# Fitting an antibody to adenylyl-sulfate kinase

A lysine on a loop of adenylyl-sulfate kinase is the most distinctive residue of this site, touched by both chains of the starting antibody Fv. The structures here are computed models, so every effect on binding is a prediction, not a measurement.

Target sequence: MEPNIFPYKFNITQSDRNLLNKHNSLLVWFTGLSGSGKSTVADALEQKLYSEKIRTFILDGDNMRGRLCKGLDFSEEDRAENIRRVAETANLLLKSGAVVLASFVSPYKKDREYVEKTIKPNIFVEVYMNIGLDICKKRDKKGLYKLAESGELKNLTGVNAPYEAPENADVEITESDSVDGAVEKIYLEIKDKLYQF

Starting design: VH: EVQLVESGGGLVQPGGSLRLSCAASGFTFSEGFIDWVRQAPGKGLEWVADVFLEEGITIYNQRFKGRFTLSVDRSKNTLYLQMNSLRAEDTAVYYCARENISTGGAEYWGQGTLVTVSS VL: DIQMTQSPSSLSASVGDRVTITCKASQDIDDSLAWYQQKPGKAPKLLIYSADSLQTGVPSRFSGSGSGTDFTLTISSLQPEDFATYYCQQDFNGQTTFGQGTKVEIK

Folding the sequences together gives this model.
Amino acid sequence: MEPNIFPYKFNITQSDRNLLNKHNSLLVWFTGLSGSGKSTVADALEQKLYSEKIRTFILDGDNMRGRLCKGLDFSEEDRAENIRRVAETANLLLKSGAVVLASFVSPYKKDREYVEKTIKPNIFVEVYMNIGLDICKKRDKKGLYKLAESGELKNLTGVNAPYEAPENADVEITESDSVDGAVEKIYLEIKDKLYQF
Amino acid sequence: EVQLVESGGGLVQPGGSLRLSCAASGFTFSEGFIDWVRQAPGKGLEWVADVFLEEGITIYNQRFKGRFTLSVDRSKNTLYLQMNSLRAEDTAVYYCARENISTGGAEYWGQGTLVTVSS
Amino acid sequence: DIQMTQSPSSLSASVGDRVTITCKASQDIDDSLAWYQQKPGKAPKLLIYSADSLQTGVPSRFSGSGSGTDFTLTISSLQPEDFATYYCQQDFNGQTTFGQGTKVEIK
């Protein structure tokens, strides 16, 4: 027989923290192929939000795979477990009042859907880095895409491992967008959400 | 700012082993494309291996016949080069370097660490 | 392996000279070529990527051209800080190789 959990209700709520911060919390999730510029755009967006005194935190492979997600490899099962842990971490940060920026390839639709469900009722803003496979191959200066196409390299996402593109992303970024243009697109999507109490 | 700091070089006898470290900062390590490149005294540059951390992909120069192995400690943002069965011709300065996968080329380099293999 | 052959192996030049270094690949590598500058005791510095794209912060007197097998690095007006060794590098097929280098010396 498993023990019962008896949660304590703490007095300071997420809403109280949002009022203190003078902004709401929300999750901006970047998904896209390797080399699509996810972290570059996330970092630039964080700098813009910082200049507006928005409290942010970036979740990425550095602070997840080296720490909480240590030991997870790049199999479908381990990618799903990685994303599960990222979702739970993001949810806690959102409750603390932070705006969370998450940068992960996140190739499976089911895993991105799990993130959205996990953080409810918080706002989930999906940013699709729609840098097409042909453009990523063009940027392939180390020949990885060529090795994957020849079959010499296995499990490169979008070539010989799946990438399930979002059907209804909140923001879509293409190769025609500069970094600053991408940041502006995302900011326009989120600015009212940040400041409407 | 991007910084790469190599360490672990030194004197080792033929047949010995040595582990080099490349400590990285100032960029998203998990999206990094990091190379090891060596240069023997008075000679040109030779690529050793690289890792594409976002996909967990490692590629080796086949010339070394499996004697060199990369490993990663993501909690320390550190890439390791394990060198086994060392030979006199492995004497070189070993650099780590970081590439931007979108533009190509190694735009950031460490200062190098010297490995001397001598009987 | 794709072999990269640089010419000349060394040259002597004066400040203000136009300098041309060539790099030949043993097979077609499209535009997957970079140029590096290296001064004694220092790490290499990226000058040109994708055969003809100037790296940020590199003076415009440096230029690259070519595709396929024949590539050229040009310094339009040599400056005192340009005396160094230059390397080409291909990364076409995941097995990166460098040219043997070209030393540019003061005349």
């Amino acid at each position: 027989m498993e023990p019962n959990i008896f949660p304590y209700k703490f007095n300071i709520t997420q809403s109280d923290r949002n009022l203190l911060n003078k902004h709401n919390s929300l999750l901006v999730w970047f998904t896209g192929l390797s080399g699509s510029g996810k972290s570059t755009v996330a970092d630039a967006l964080e700098q813009k939000l910082y200049s507006e005194k928005i409290r942010t935190f970036i979740l990425d492979g550095d602070n997840m795979r080296g720490r909480l997600c240590k030991g997870l490899d790049f199999s479908e099962e381990d990618r799903a477990e990685n994303i599960r842990r990222v979702a739970e971490t993001a949810n806690l940060l959102l409750k603390s009042g932070a705006v969370v920026l998450a940068s992960f390839v996140s190739p499976y639709k089911k895993d991105r859907e799990y993130v959205e469900k996990t953080i409810k009722p918080n706002i989930f803003v999906e940013v699709y880095m729609n840098i097409g496979l042909d453009i990523c191959k063009k940027r392939d200066k180390k020949g990885l895409y060529k090795l994957a196409e020849s079959g010499e390299l296995k499990n490169l996402t979008g070539v010989n491992a799946p990438y399930e593109a979002p059907e209804n992303a909140d923001v879509e970024i293409t190769e025609s967008d500069s970094v600053d243009g991408a940041v502006e697109k995302i900011y326009l999507e989120i600015k009212d959400k940040l400041y409407q109490f | 700012e991007v910084q790469l700091v190599e360490s672990g070089g030194g004197l080792v006898q033929p047949g010995g082993s040595l582990r080099l470290s490349c400590a990285a900062s100032g960029f998203t390590f998990s999206e990094g494309f990091i190379d090891w490149v060596r240069q023997a005294p008075g000679k040109g540059l030779e690529w050793v291996a690289d890792v594409f951390l976002e996909e967990g992909i490692t590629i080796y120069n086949q010339r070394f016949k499996g004697r060199f192995t990369l490993s990663v400690d993501r909690s320390k943002n550190t890439l390791y080069l394990q060198m086994n069965s060392l030979r006199a011709e492995d004497t070189a300065v070993y650099y780590c370097a970081r590439e931007n996968i979108s533009t190509g080329g190694a735009e950031y380099w460490g200062q190098g660490t010297l490995v001397t293999v001598s009987s | 392996d794709i072999q990269m052959t640089q010419s000349p192996s060394s040259l002597s030049a004066s400040v203000g000279d136009r300098v041309t270094i060539t790099c030949k690949a043993s097979q077609d590598i499209d535009d997957s070529l970079a140029w590096y500058q290296q001064k004694p005791g220092k790490a290499p510095k990226l000058l040109i990527y994708s055969a003809d794209s100037l790296q940020t912060g590199v003076p415009s007197r440096f230029s690259g051209s070519g595709s396929g097998t024949d590539f050229t690095l040009t310094i339009s007006s040599l400056q005192p800080e340009d005396f160094a060794t230059y390397y080409c590098q291909q990364d076409f097929n995941g097995q990166t190789t460098f040219g043997q280098g070209t030393k540019v010396e003061i005349k």

Numbering runs sequentially along each chain, not by an antibody scheme. The lysine is target K142, which initially forms salt bridges with heavy-chain D35, D50 and E99. Each mutant is made from the best design so far and compared with it.

## 1. What does light-chain D91→S do?

With D91→S, predicted affinity is higher. The aspartate in CDR-L3 rests against target K141 and K142 and makes a backbone hydrogen bond with G143. Serine keeps the K142 and G143 contacts and hydrogen-bonds to the backbone of K141, suggesting that a small hydroxyl side chain fits this loop better. Elsewhere, heavy-chain I59 gains contact with target L147, while light-chain S50 loses its hydrogen bond to target K141. The mutation is kept.

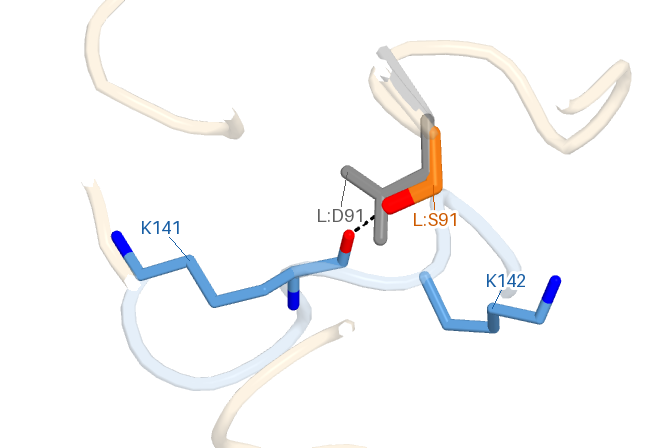
Light-chain D91→S, with the old side chain in gray, the new one in orange, and target K141 and K142 in blue. Dashes in these pictures mark polar contacts in a single prediction; some don't hold up in repeat predictions, and the text doesn't count them.

## 2. How do heavy-chain E55→R and S102→I fare together?

The pair is computed to be highly unfavorable and is dropped. E55 in CDR-H2 forms a salt bridge with target R79 and hydrogen bonds with target S34 and T157, while S102 in CDR-H3 lies against target R139. The mutant cannot be placed reliably, so its contacts are unknown. An arginine facing R79 would plausibly be repelled, but the two mutations are not tested separately.

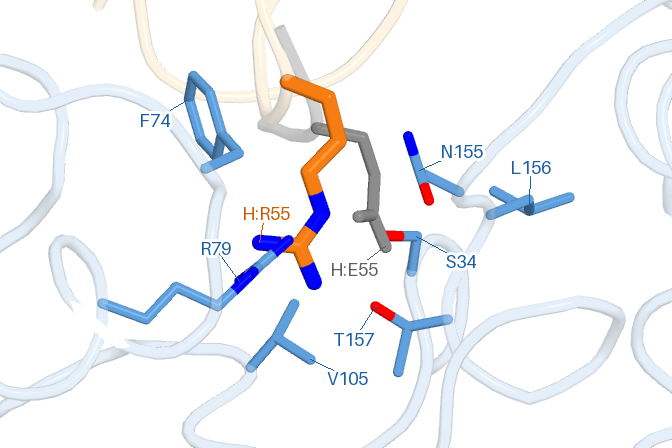
Heavy-chain E55→R, laid onto the earlier design's pose, near target S34, R79, L156 and T157.

## 3. What happens with heavy-chain E99→A?

The E99→A mutant is predicted to bind much more tightly and becomes the best design so far. This CDR-H3 position gives up its salt bridge with target K142 but still touches the lysine. Since heavy-chain D35 and D50 already pair with K142, a third acid may cost more in burial and charge crowding than it returns. Among other shifts, heavy-chain S30 trades a hydrogen bond to target D62 for one to S39, and heavy-chain I57 reaches target L156.

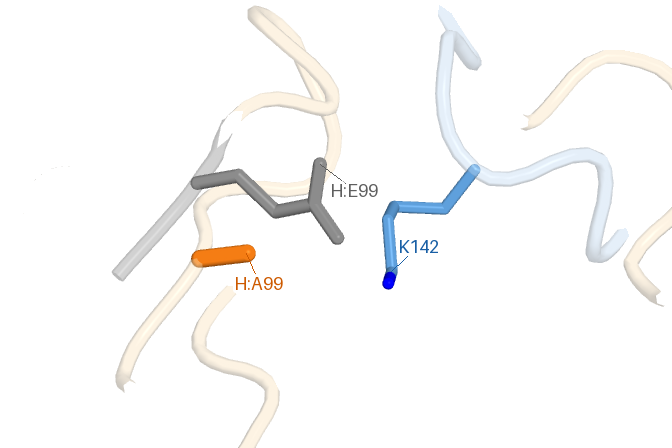
Heavy-chain E99→A beside target K142.

## 4. What comes of pairing heavy-chain S30→R with F33→I?

Predicted affinity is far lower with these CDR-H1 mutations, and neither is kept. Arginine leans on target S39 where serine hydrogen-bonds to it, and its backbone bonds to target D62. Isoleucine keeps the phenylalanine's contact with target K142 but not with L144. The salt bridge from heavy-chain E55 to target R79 also disappears, and heavy-chain R74 comes close to the like-charged target R65. Lost packing and added positive charge could both contribute.

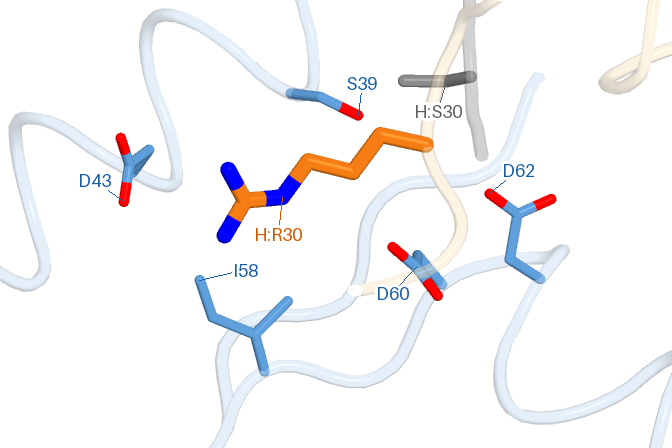
Heavy-chain S30→R near target S39, D43, D60 and D62.

## 5. Does light-chain N93→D make a difference?

N93→D leaves predicted affinity about the same. The asparagine in CDR-L3 only grazes target G143 and L147, and aspartate adds just a faint contact with target K146. The new charge seems too peripheral to count, and asparagine stays.

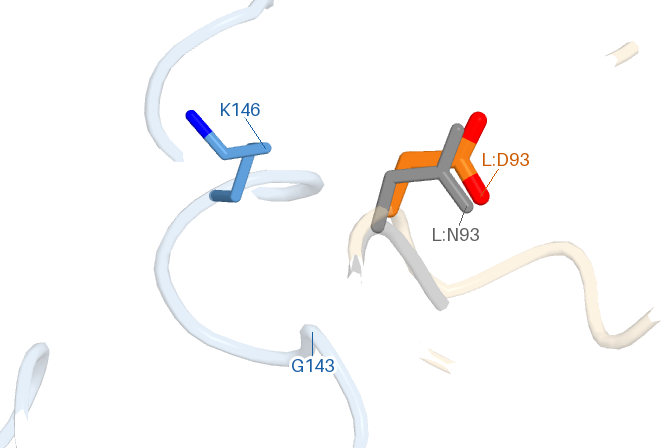
Light-chain N93→D near target G143 and K146.

## 6. What if heavy-chain E31→T is combined with F33→E?

This mutant is predicted to bind far more weakly and is set aside. In CDR-H1, E31 skims the target stretch from G35 to T40, whereas F33 packs against target K142 and L144. No dependable bound structure emerges for the mutant. Replacing an aromatic ring with an acid beside a leucine is a plausible cause, though E31→T may share the responsibility.

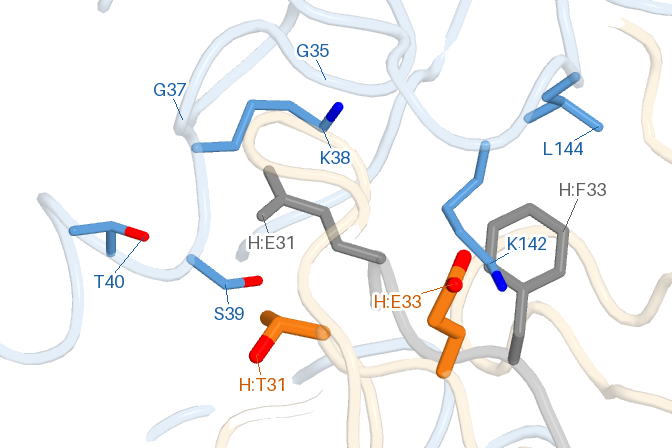
Heavy-chain E31→T and F33→E, with target residues including G35, K38, K142 and L144.

## 7. How does the design respond to light-chain G94→T?

G94→T is computed to be strongly unfavorable, so glycine remains. In CDR-L3, its backbone hydrogen-bonds to that of target K142. Threonine loses this bond and presses on target G143 and L147, while heavy-chain A99 loses touch with the lysine. A branched side chain probably crowds a spot where the two backbones need to approach closely.

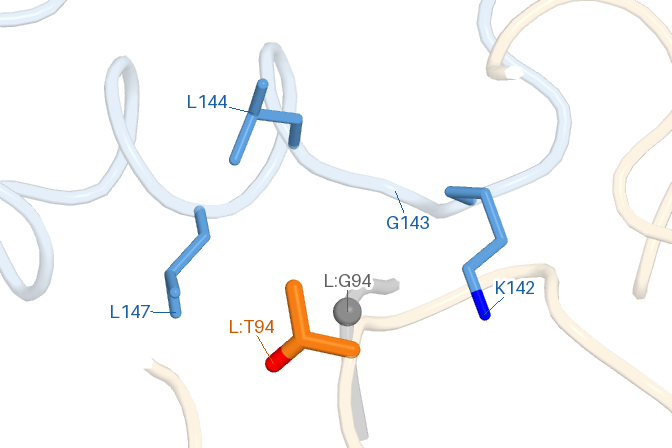
Light-chain G94→T beside target K142, G143, L144 and L147.

## 8. What is the effect of heavy-chain F52→Y?

Predicted affinity is lower with F52→Y, and phenylalanine is retained. Either ring at this CDR-H2 position sits against target S34 and L144, so the contacts do not explain the difference. One possibility is that the added hydroxyl is partly buried without a hydrogen-bond partner.

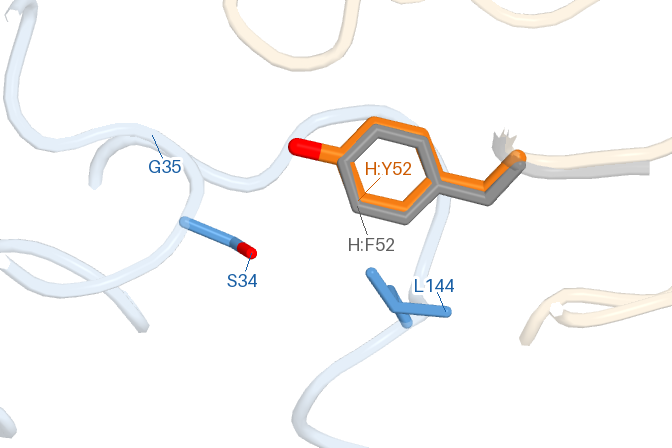
Heavy-chain F52→Y beside target S34, G35 and L144.

## 9. Does heavy-chain N100→R change the prediction?

The N100→R mutant is predicted to bind about as tightly as before and is not adopted. Both residues at this CDR-H3 position make only glancing contact with target K142. The side chain likely points away from the interface, where extra length and charge matter little.

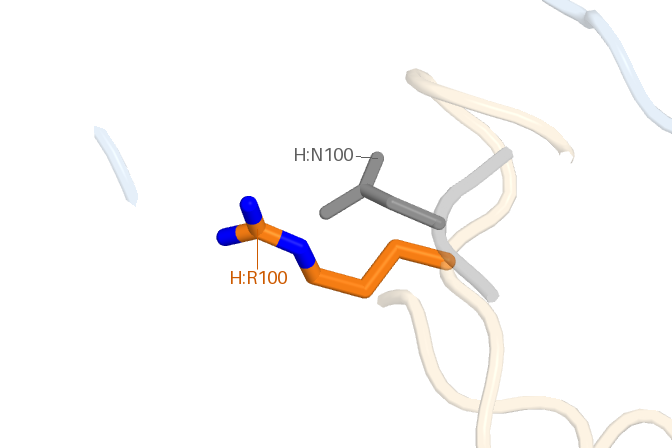
Heavy-chain N100→R, with no target residue close enough to be drawn.

## 10. What does heavy-chain S30→E do?

S30→E is computed to be roughly neutral, and serine stays. Serine hydrogen-bonds to target S39. Glutamate keeps that bond, adds others to the backbone of target G37, K38 and S39, and forms a salt bridge with K38. Such glycine-rich loops commonly hold phosphate, so an acid is a natural guest. The richer contacts bring no predicted gain, perhaps because stripping water from the carboxylate offsets them.

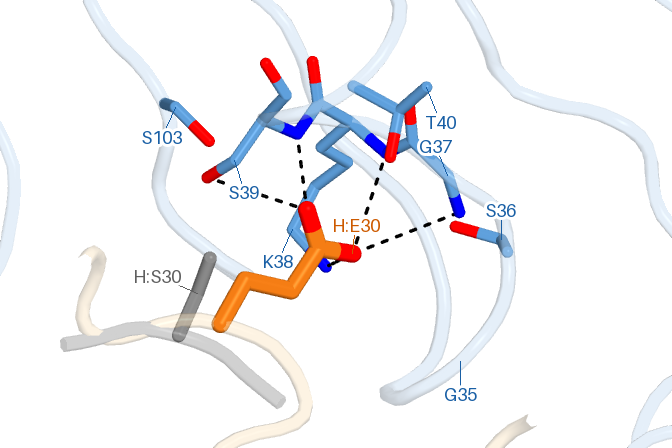
Heavy-chain S30→E beside target residues including G37, K38 and S39.

## 11. How does light-chain N93→S fare?

Predicted affinity is essentially unchanged by N93→S, which is not carried forward. Serine, like asparagine, merely brushes target G143 and L147. The backbone hydrogen bond from light-chain G94 to target K142 is lost without evident cost, which suggests that the G94→T penalty involves more than that bond.

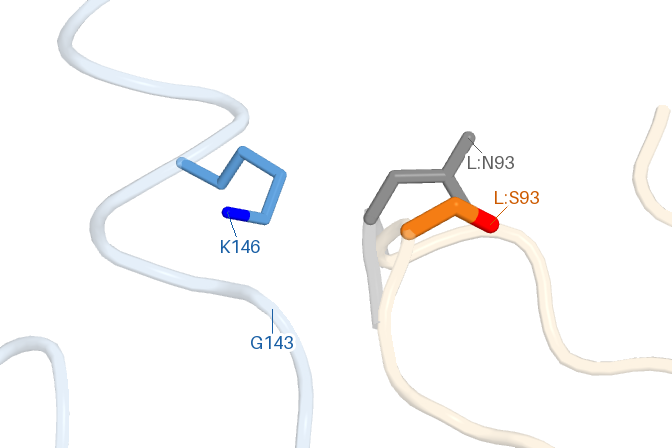
Light-chain N93→S near target G143 and K146.

## 12. What happens with heavy-chain G56→F?

The G56→F mutant is predicted to bind more weakly, so glycine is kept. Phenylalanine packs against target F74, which glycine hardly reaches, but neighboring heavy-chain E55 loses contact with target L156. CDR-H2 may rely on glycine's backbone freedom, and the new aromatic contact apparently does not compensate.

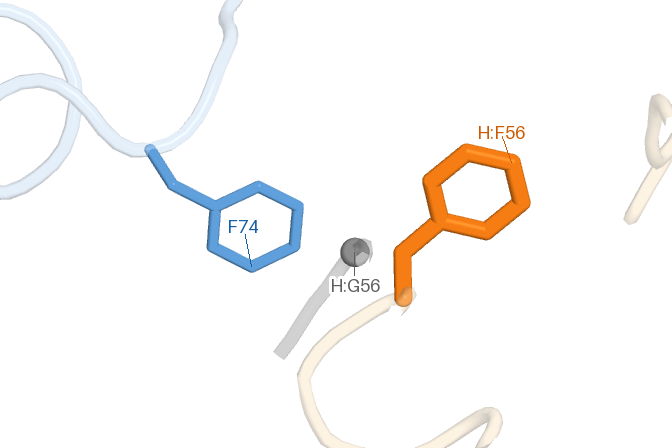
Heavy-chain G56→F beside target F74.

## 13. What follows from heavy-chain S102→Q?

S102→Q has little effect on predicted affinity and is left out. Serine lies at the fringe of target R139 and K141, and glutamine extends that light contact to target G35. Neither makes a firm interaction, which fits the flat result.

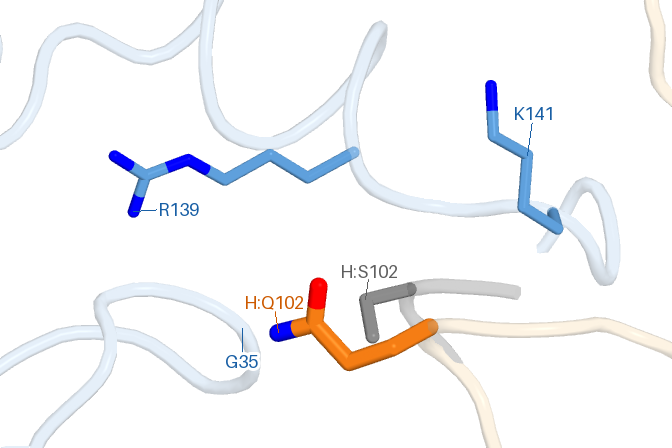
Heavy-chain S102→Q near target G35, R139 and K141.

## 14. What comes of heavy-chain I101→M with light-chain F92→Y?

Together they are computed to be favorable, and both enter the best design so far. In CDR-H3, methionine preserves isoleucine's contact with target D140 and its backbone hydrogen bond with target K141, and also reaches target L144. In CDR-L3, tyrosine lies against target K146 just as phenylalanine does. The added nonpolar contact is a plausible explanation, but neither mutation is tested alone.

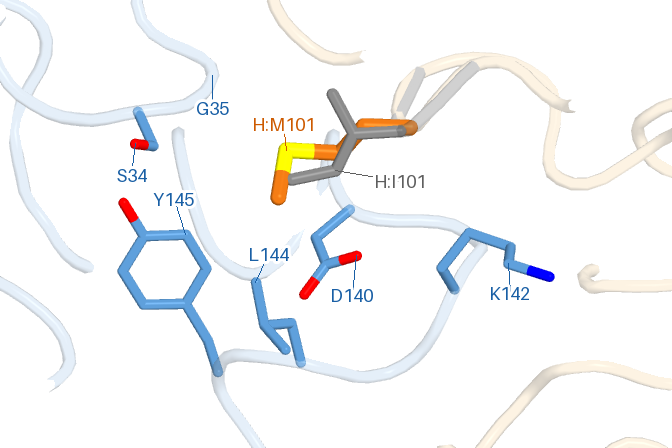
Heavy-chain I101→M among target residues including D140, K142, L144 and Y145.

## 15. Does heavy-chain T103→E make a difference?

With T103→E, predicted affinity holds about level, and threonine stays. Both residues at this CDR-H3 position scarcely touch target K141. The acid forms no salt bridge, so simply being near an opposite charge seems insufficient.

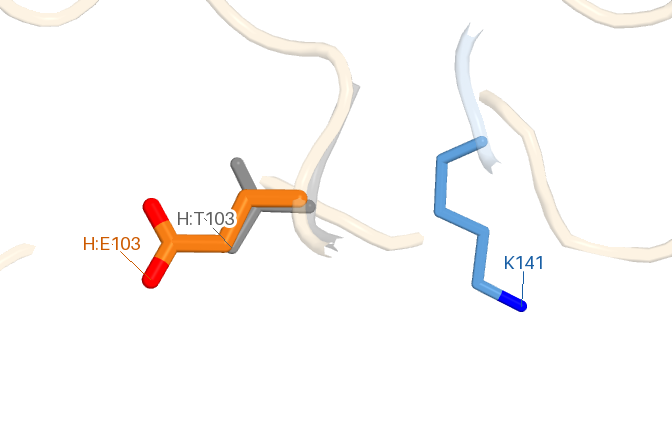
Heavy-chain T103→E near target K141.

## 16. What is the effect of heavy-chain M101→E?

Predicted affinity is much lower with M101→E, so methionine is retained. Glutamate keeps the backbone hydrogen bond with target K141 but loses the packing against target D140 and L144. Light-chain G94 also loses its bond to target K142, although heavy-chain E31 and E54 gain contacts with target S39 and S34, respectively. A carboxylate probably fits poorly between an aspartate and a leucine, where both isoleucine and methionine are accommodated.

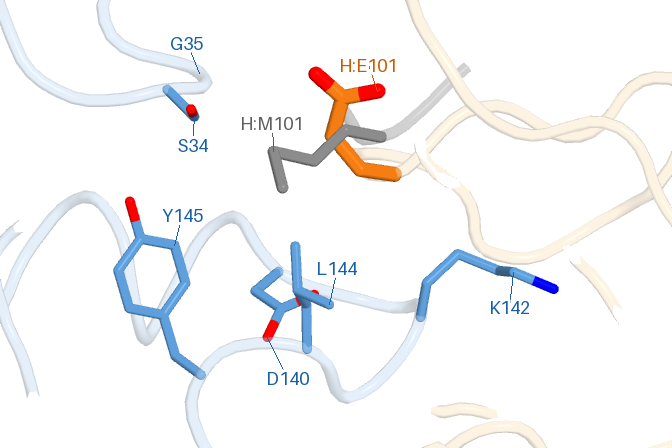
Heavy-chain M101→E among target residues including D140, K142, L144 and Y145.

## Which design comes out best?

The best design overall carries heavy-chain E99→A and I101→M with light-chain D91→S and F92→Y. It is predicted to bind much more tightly than the starting design, and its interface is modeled with confidence.

Final design: VH: EVQLVESGGGLVQPGGSLRLSCAASGFTFSEGFIDWVRQAPGKGLEWVADVFLEEGITIYNQRFKGRFTLSVDRSKNTLYLQMNSLRAEDTAVYYCARANMSTGGAEYWGQGTLVTVSS VL: DIQMTQSPSSLSASVGDRVTITCKASQDIDDSLAWYQQKPGKAPKLLIYSADSLQTGVPSRFSGSGSGTDFTLTISSLQPEDFATYYCQQSYNGQTTFGQGTKVEIK

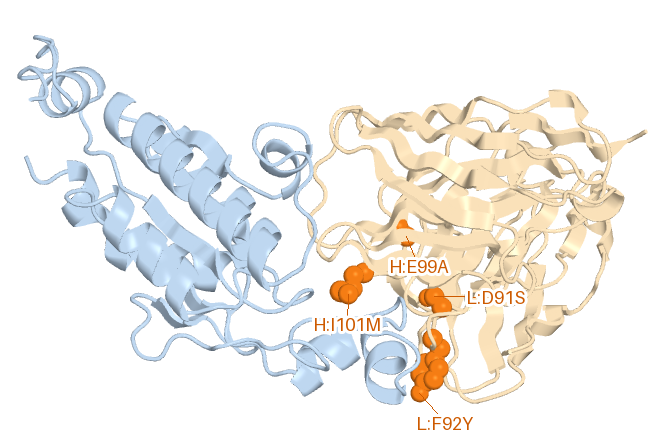
The whole final complex, with the target in pale blue, the binder in pale orange, and side chains that differ from the start as orange spheres.

## What does this target want from a binder?

Around target K142, the predictions favor acids at heavy-chain 35 and 50, with a small, neutral alanine at heavy-chain 99. Light-chain S91 and G94 fit closely against the same target loop, and light-chain D31 pairs with target K141. Target L144 appears to prefer nonpolar neighbors, supplied by heavy-chain F33, F52 and M101. In CDR-H2, the modeled interface uses heavy-chain E54 and E55 to meet target K38 and R79, with glycine favored over phenylalanine at heavy-chain 56.

The predictions argue against a branched residue at light-chain 94, a tyrosine at heavy-chain 52, and an acid at heavy-chain 99 or 101. Replacing heavy-chain F33 or reversing the charge of heavy-chain E55 also looks risky, though that evidence comes only from paired mutations. Light-chain 93 and heavy-chain 30, 100, 102 and 103 tolerate the single mutations tried, without predicted gain. Although the site is rich in positive charge, the predictions favor a close fit around its lysine loop over adding more acids.